# Nanobody substitutions at the surface of a Romboutsia XRE-family helix-turn-helix domain

The target was the helix-turn-helix domain of an XRE-family DNA-binding transcriptional regulator from Romboutsia: MTKELRKLRTDFDYTQSDLAELLGLKQTSSYSRKENGKVAFSIEEVKKLKQIFKLSTEDVVKIFLN

The starting binder was a 117-residue nanobody: QVQLQESGGGLVQAGGSLRLSCKASGISLSSYFTTWYRQAPGKERELVALILKDGDKQTVDSVKGRFTISRDNVQNTVYLEMNNLKPEDTAVYYCNARLGPDGEQYWGQGTQVTVSS

Predicted complex (target, then binder):
């Protein structure tokens, strides 16, 4: 999850700050902890990331459930 | 030599509309990640909407359905169309252009939007 998500974010040219703001997180560190696998993403956050990164359902399973 | 200039701000009644423009010189916005931010008095600057190099767009939930970002590559201008404005949207709006996550970025000077009830 962590390496795949980081590559995906950088391929789209997003900063962690961009994604924190798009997910409604108050601080970039909150997103960073989730991207590094220290805190889980919520279901609503995963839905937003699916839209943001244009992910298929299969991609979501591969990235977030593996 | 790079300049971003915002325009289109002003005073508007709640429920009204404004269209902000961010015109660039010295760079081509089609090669940049362009973002509208806003900052209300006493608050931190917050992201409002962004447009990727390929034209994909994202907006924050608080303005989704009301604000639309777009880019005109011929005019080298990024727009923020704001509809159904609320007093909570009162802020200085800034345009930012960034080459990549760690790339050089440029800021405009901002344009004031004031929404009265």
């Amino acid at each position: 999850m962590t390496k795949e998500l980081r590559k995906l974010r950088t391929d789209f040219d997003y900063t962690q700050s961009d994604l924190a703001e798009l997910l409604g997180l108050k601080q970039t560190s909150s997103y960073s902890r989730k991207e590094n696998g220290k805190v889980a993403f919520s279901i609503e956050e995963v839905k937003k990331l699916k839209q943001i990164f244009k992910l298929s359902t299969e991609d979501v399973v591969k990235i977030f459930l593996n | 030599q790079v300049q971003l200039q915002e325009s289109g701000g002003g005073l508007v009644q709640a429920g009204g509309s404004l269209r902000l423009s961010c015109k660039a010189s010295g760079i081509s916005l089609s090669s940049y990640f362009t973002t509208w931010y806003r900052q209300a008095p006493g608050k931190e600057r917050e992201l409002v909407a962004l447009i990727l190099k390929d034209g994909d767009k994202q907006t924050v939930d608080s303005v989704k359905g009301r604000f639309t970002i777009s880019r005109d590559n011929v005019q080298n201008t990024v727009y923020l169309e704001m509809n159904n404005l609320k007093p909570e949207d009162t802020a200085v709006y800034y345009c930012n252009a960034r080459l990549g996550p760690d790339g050089e970025q440029y800021w405009g000077q901002g344009t004031q939007v004031t929404v009265s009830s």

The site comprised target residues T10, D11, F12, D18, E21, L22, K48, Q51 and I52 in helices, and D13, Y14, T15 and K54 in loops. It thus offered acidic, basic and hydrophobic side chains close together. Both chains are numbered sequentially, without an antibody numbering scheme.

Every structure and binding outcome described here was predicted computationally, not measured. Each mutant was compared with the parent sequence, the best design at that point. Substitutions always refer to the binder.

## 1. F33L

Predicted affinity increased greatly with F33L, in CDR1. The phenylalanine had lain against target D13, Y14 and D18, whereas leucine kept only D13 and Y14. Meanwhile, binder R98 reached target T15 and binder P101 reached target T10, suggesting that the smaller side chain let CDR3 settle closer. This mutant became the parent sequence.

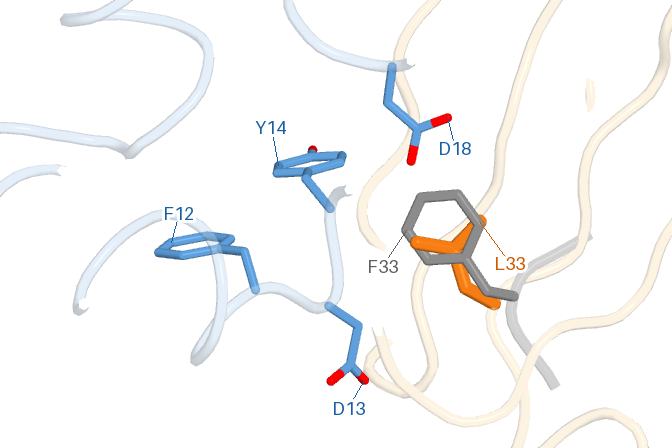
F33L beside target F12, D13, Y14 and D18, with the old side chain in gray, the new one in orange and target residues in blue. Only one of the repeated predictions is pictured each time, with dashes for its possible hydrogen bonds; the description keeps to bonds found in a majority of the models.

## 2. D56N

D56N, in CDR2, was predicted to be tolerated, leaving affinity about the same. The neutral amide still touched target K54 but gave up the aspartate's salt bridge, and binder L33 lost contact with target Y14. That charge pair apparently contributed little. The parent sequence was retained.

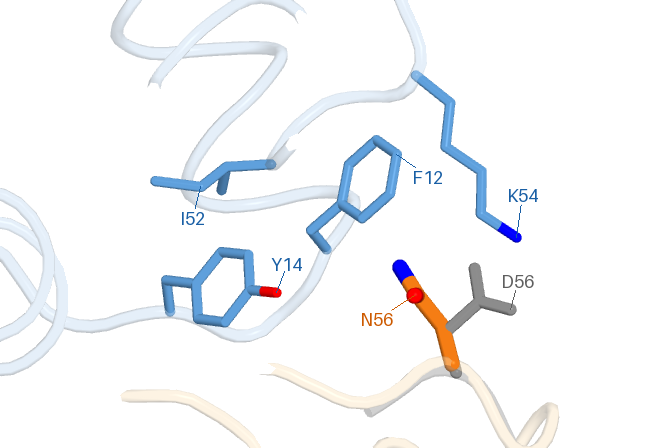
D56N with target F12, Y14, I52 and K54.

## 3. Q58N

Predicted affinity decreased with the CDR2 substitution Q58N. Glutamine had rested against target L22 and I52; the shorter asparagine hydrogen-bonded to Y14 and kept L22 but no longer reached I52. Binder V60 gained L22, while the CDR3 contacts with target T15 and T10 disappeared. In this background, the lost packing probably outweighed the new bond.

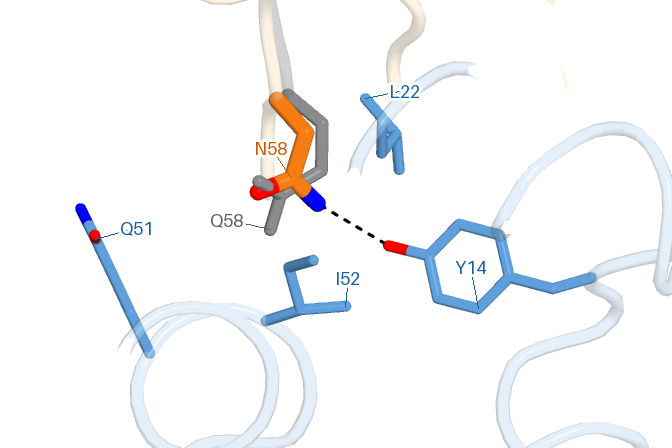
Q58N with target Y14, L22, Q51 and I52.

## 4. K57T/Q58N/P101T

The combination K57T/Q58N/P101T was predicted to be severely damaging. Neither lysine nor threonine at CDR2 position 57 engaged the target consistently, and N58 again traded target I52 for a hydrogen bond to Y14. In CDR3, T101 kept the proline's contacts with target T10 and D13 but lost T15. These modest changes did not readily explain so large a decline.

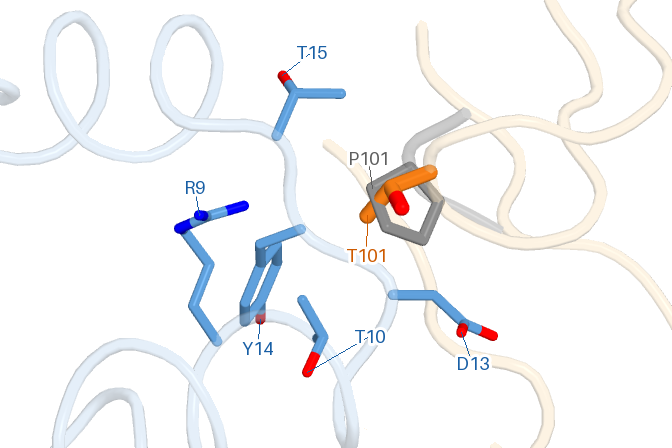
P101T with target R9, T10, D13, Y14 and T15.

## 5. K53A

K53A, in CDR2, sharply decreased predicted affinity. The lysine had formed a salt bridge with target D13, which alanine cannot make, and the mutant could not be placed reliably on the target. This charge pair therefore seemed to be an important anchor.

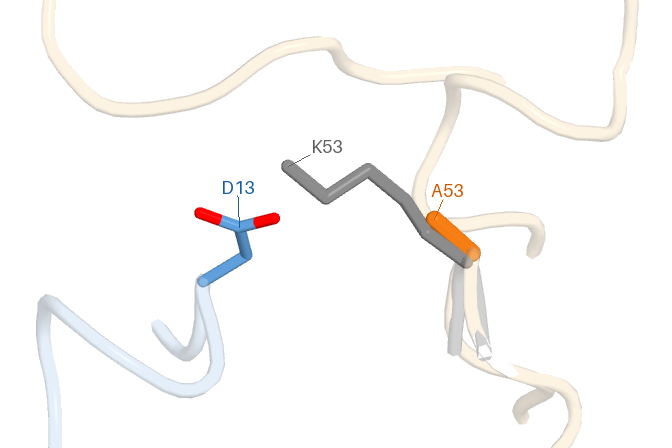
K53A near target D13, with the mutant laid onto the parent's pose.

## 6. D56N/Q58N/P101T

Together, D56N/Q58N/P101T were predicted to be damaging. Binder N56 replaced the salt bridge to target K54 with a hydrogen bond, and N58 bonded to target Y14 while keeping L22 and I52. Binder L50 gained target D18, but T101 retained only D13, L33 lost Y14, and binder D54 lost its own salt bridge to target K54. The losses may have dominated, although no single substitution could be blamed.

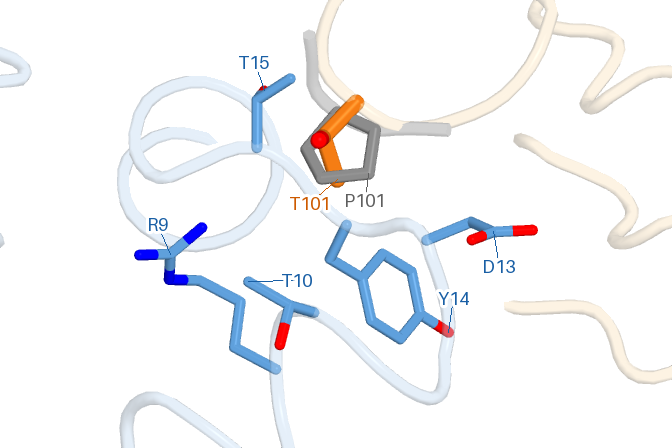
P101T among target R9, T10, D13, Y14 and T15.

## 7. P101T

On its own, P101T caused a large decrease in predicted affinity. Proline had fitted against target T10, D13 and T15, whereas the mutant yielded no dependable binding arrangement. Proline restricts backbone motion and may have steadied CDR3 in this parent sequence, although threonine had allowed docking when other substitutions accompanied it.

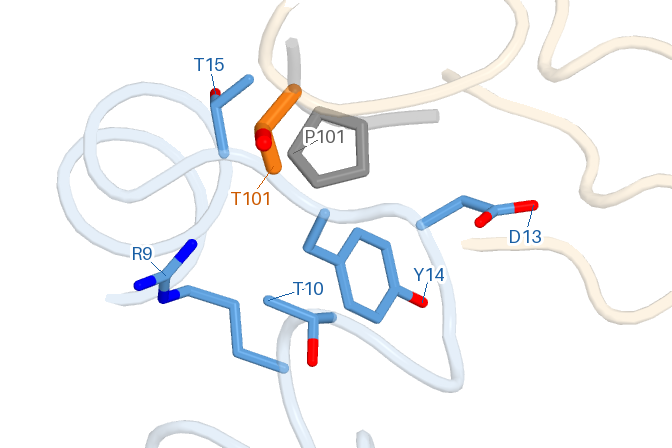
P101T near target T10, D13 and T15, with the mutant laid onto the parent's pose.

## 8. L52N

L52N, in CDR2, was predicted to be advantageous. Leucine had leaned on target F12 and Y14; asparagine instead hydrogen-bonded to the F12 backbone. Binder L50 gained target D18 and binder D56 gained F12, although the salt bridge from binder D54 and the contact between binder R98 and target T15 were lost. A short amide plausibly suited the accessible backbone better than a hydrocarbon did. The mutant became the parent sequence.

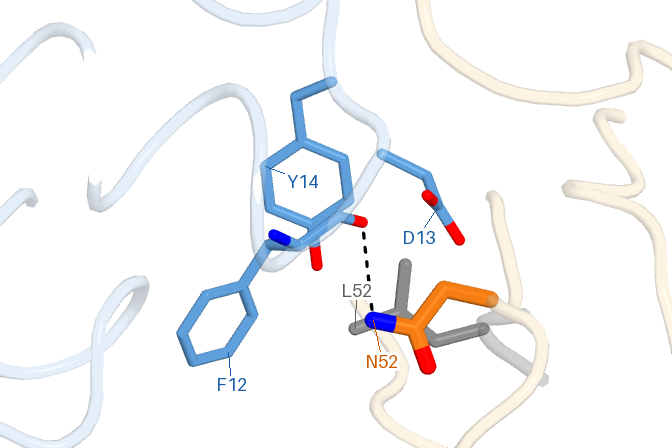
L52N with target F12, D13 and Y14.

## 9. K57T/Q58N/P101T

Introduced into the parent sequence containing N52, K57T/Q58N/P101T increased predicted affinity. Position 57, previously unengaged, now made a backbone hydrogen bond to target K54. Binder N58 preserved the packing with target L22 and I52 and added hydrogen bonds to Y14 and the I52 backbone. Binder T101 touched target T10 and D13, as proline had, and L50 gained L22.

Because the same set had been severely damaging in mutant 4, its predicted effect depended on N52, which may have repositioned CDR2 so that these bonds could form. All three substitutions were carried forward, with their individual contributions unresolved.

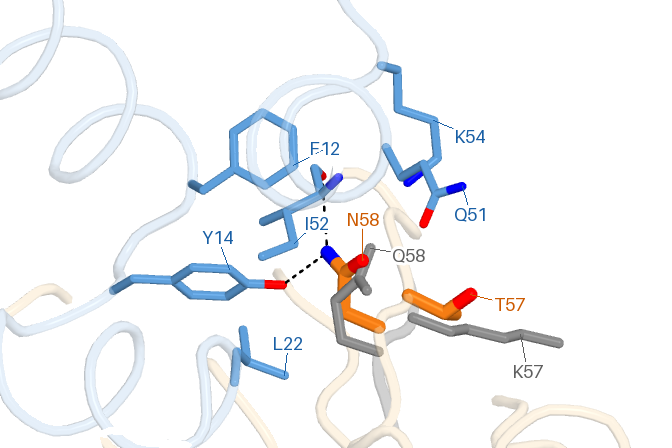
Q58N and K57T with target Y14, L22, I52 and K54.

## 10. L33Y/N52Q/R98S

Predicted affinity decreased steeply for L33Y/N52Q/R98S, and no reliable complex emerged. In the parent sequence, L33 had contacted target D13 and Y14, N52 had bonded to the F12 backbone, and R98 in CDR3 had held both the D13 backbone and the charge of D18. Added bulk, a longer amide and the missing positive charge could each have contributed.

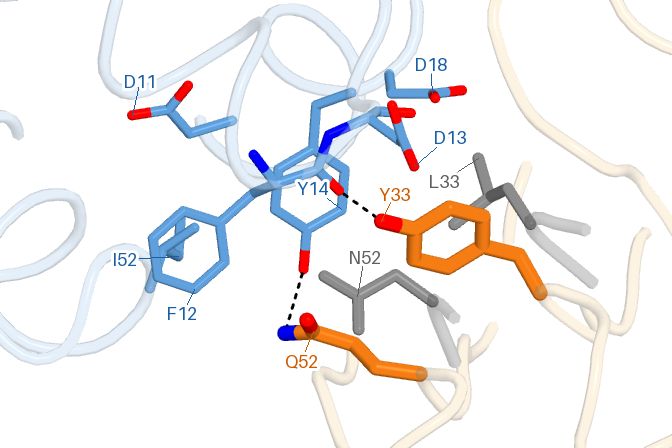
L33Y and N52Q near target F12, D13, Y14 and D18.

## 11. L33N/D56N/E104P

L33N/D56N/E104P was predicted to be damaging. Binder N33 exchanged leucine's packing against target D13 and Y14 for a hydrogen bond to the D13 backbone, and L50 lost target L22. Position 56 still touched target F12, while CDR3 position 104 had no lasting contact before or after. Lost hydrophobic packing was a plausible cause, but an effect of proline on the loop could not be excluded.

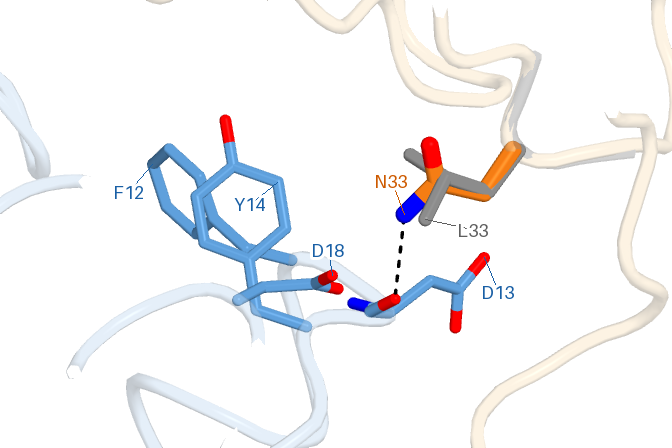
L33N with target F12, D13, Y14 and D18.

## 12. N52H

A large decrease in predicted affinity followed N52H. Histidine lay against target F12 without making asparagine's backbone hydrogen bond. Binder L50 lost target D18 and L22, binder D56 shifted from F12 to K54, and framework L47 picked up L22. The ring probably displaced CDR2, suggesting that size and bonding geometry mattered more here than polarity alone.

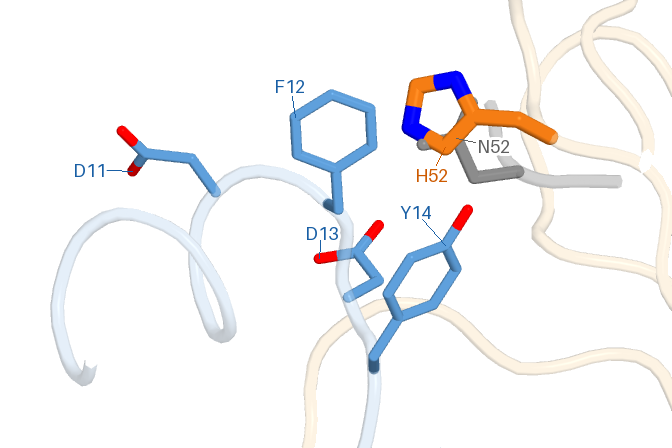
N52H with target D11, F12, D13 and Y14.

## 13. R98T

R98T was predicted to be damaging. Arginine had hydrogen-bonded to the backbone of target D13 and formed a salt bridge with D18, whereas threonine made no persistent contact. It presumably lacked both the reach and the charge to serve this acidic patch.

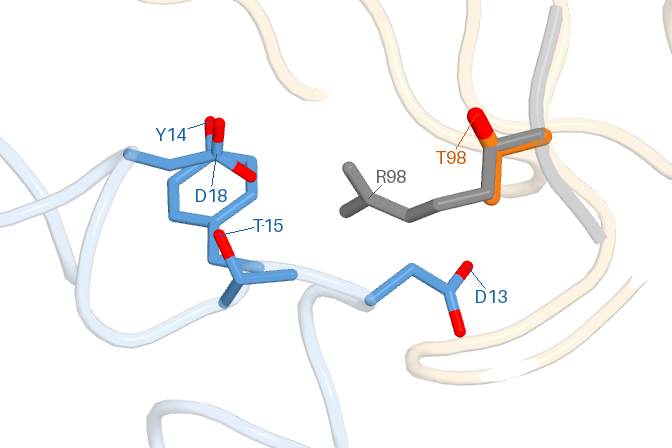
R98T with target D13, Y14, T15 and D18.

## 14. L33W/N52F/R98G

With L33W/N52F/R98G, predicted affinity decreased markedly. The nanobody adopted a different pose, abandoning the contacts these positions had made with target F12, D13, Y14 and D18. Binder W33 met target E4, K7, L8 and I63, F52 met K3, E4 and K7, and G98 only grazed K62. Large rings and the loss of arginine probably made the original site unfavorable, and the new surface did not appear to compensate.

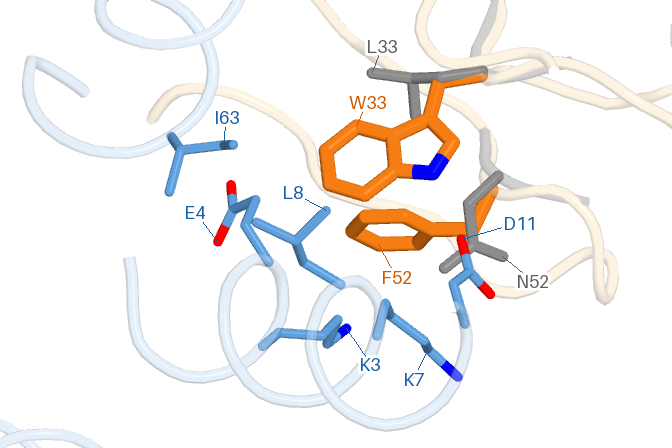
L33W and N52F near target K3, E4, K7, L8 and I63, with the parent laid onto the mutant's pose.

## 15. N58L

N58L was predicted to be strongly damaging. Leucine touched target Y14, L22 and I52 but could not reproduce the hydrogen bonds to Y14 and the I52 backbone, and binder L50 lost L22. Despite its hydrophobic surroundings, position 58 seemed to need a polar group.

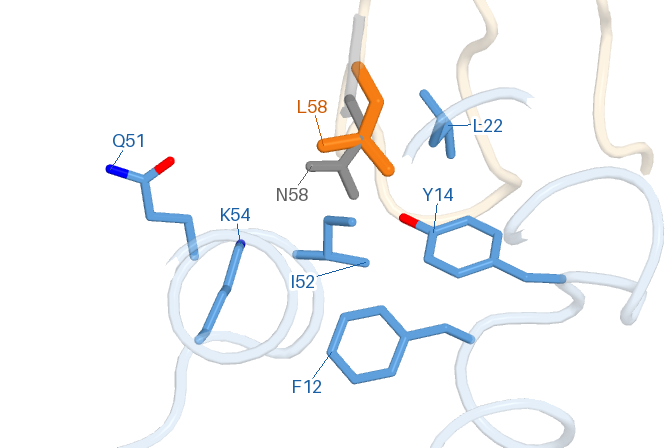
N58L with target Y14, L22 and I52.

## 16. L50I/K53N/D54Y

The CDR2 substitutions L50I/K53N/D54Y decreased predicted affinity. Binder I50 kept target Y14 and D18 but lost L22, which binder L47 and V60 now touched. Binder N53 merely brushed target D13, and Y54, like the aspartate before it, stayed peripheral. Binder L47 also lost target D18, and T101 lost T10. The missing salt bridge to D13 was a likely contributor, consistent with K53A, but was not isolated here.

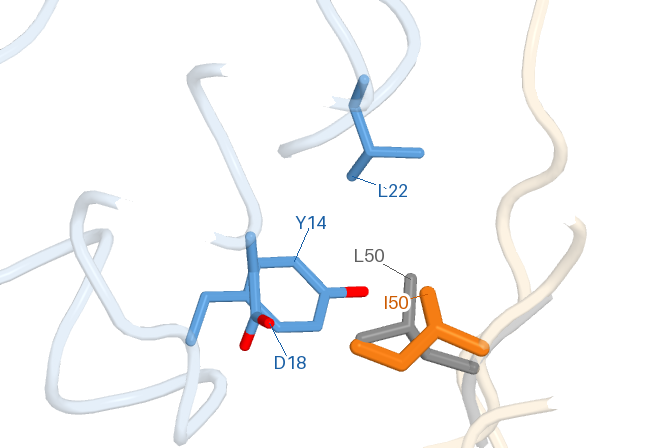
L50I with target Y14, D18 and L22.

## What the target favored in a binder

The best design overall was mutant 9, which carried F33L/L52N/K57T/Q58N/P101T and had a confidently modelled interface and far higher predicted affinity than the starting nanobody.

Its sequence was: QVQLQESGGGLVQAGGSLRLSCKASGISLSSYLTTWYRQAPGKERELVALINKDGDTNTVDSVKGRFTISRDNVQNTVYLEMNNLKPEDTAVYYCNARLGTDGEQYWGQGTQVTVSS

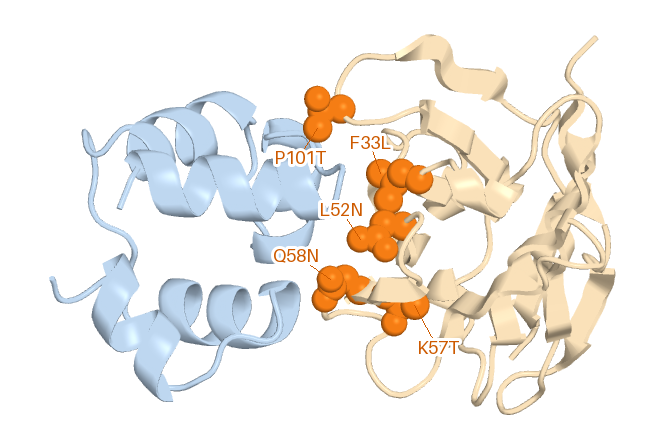
The final complex, with the target in pale blue, the binder in pale orange and side chains that differ from the start as orange spheres.

The predictions favored long, positive side chains facing the acidic patch: binder K53 against target D13, and R98 against target D18 and the D13 backbone. Beside target Y14, they favored a moderately sized hydrophobic residue, leucine, at binder position 33. Binder L50 covered target Y14, D18 and L22. Framework L47 and D61 engaged target E21 and K48, respectively, although neither was varied.

In CDR2, the predictions favored short amides, with N52 bonding to the target F12 backbone and N58 to Y14 and the I52 backbone. The set T57, N58 and T101 was advantageous only with N52 already present, while the charge at position 56 appeared dispensable when tested alone.

The predictions argued against removing either positive anchor, placing rings at positions 33 or 52, or making position 58 purely hydrophobic. They also showed that a substitution could not be judged apart from the sequence around it.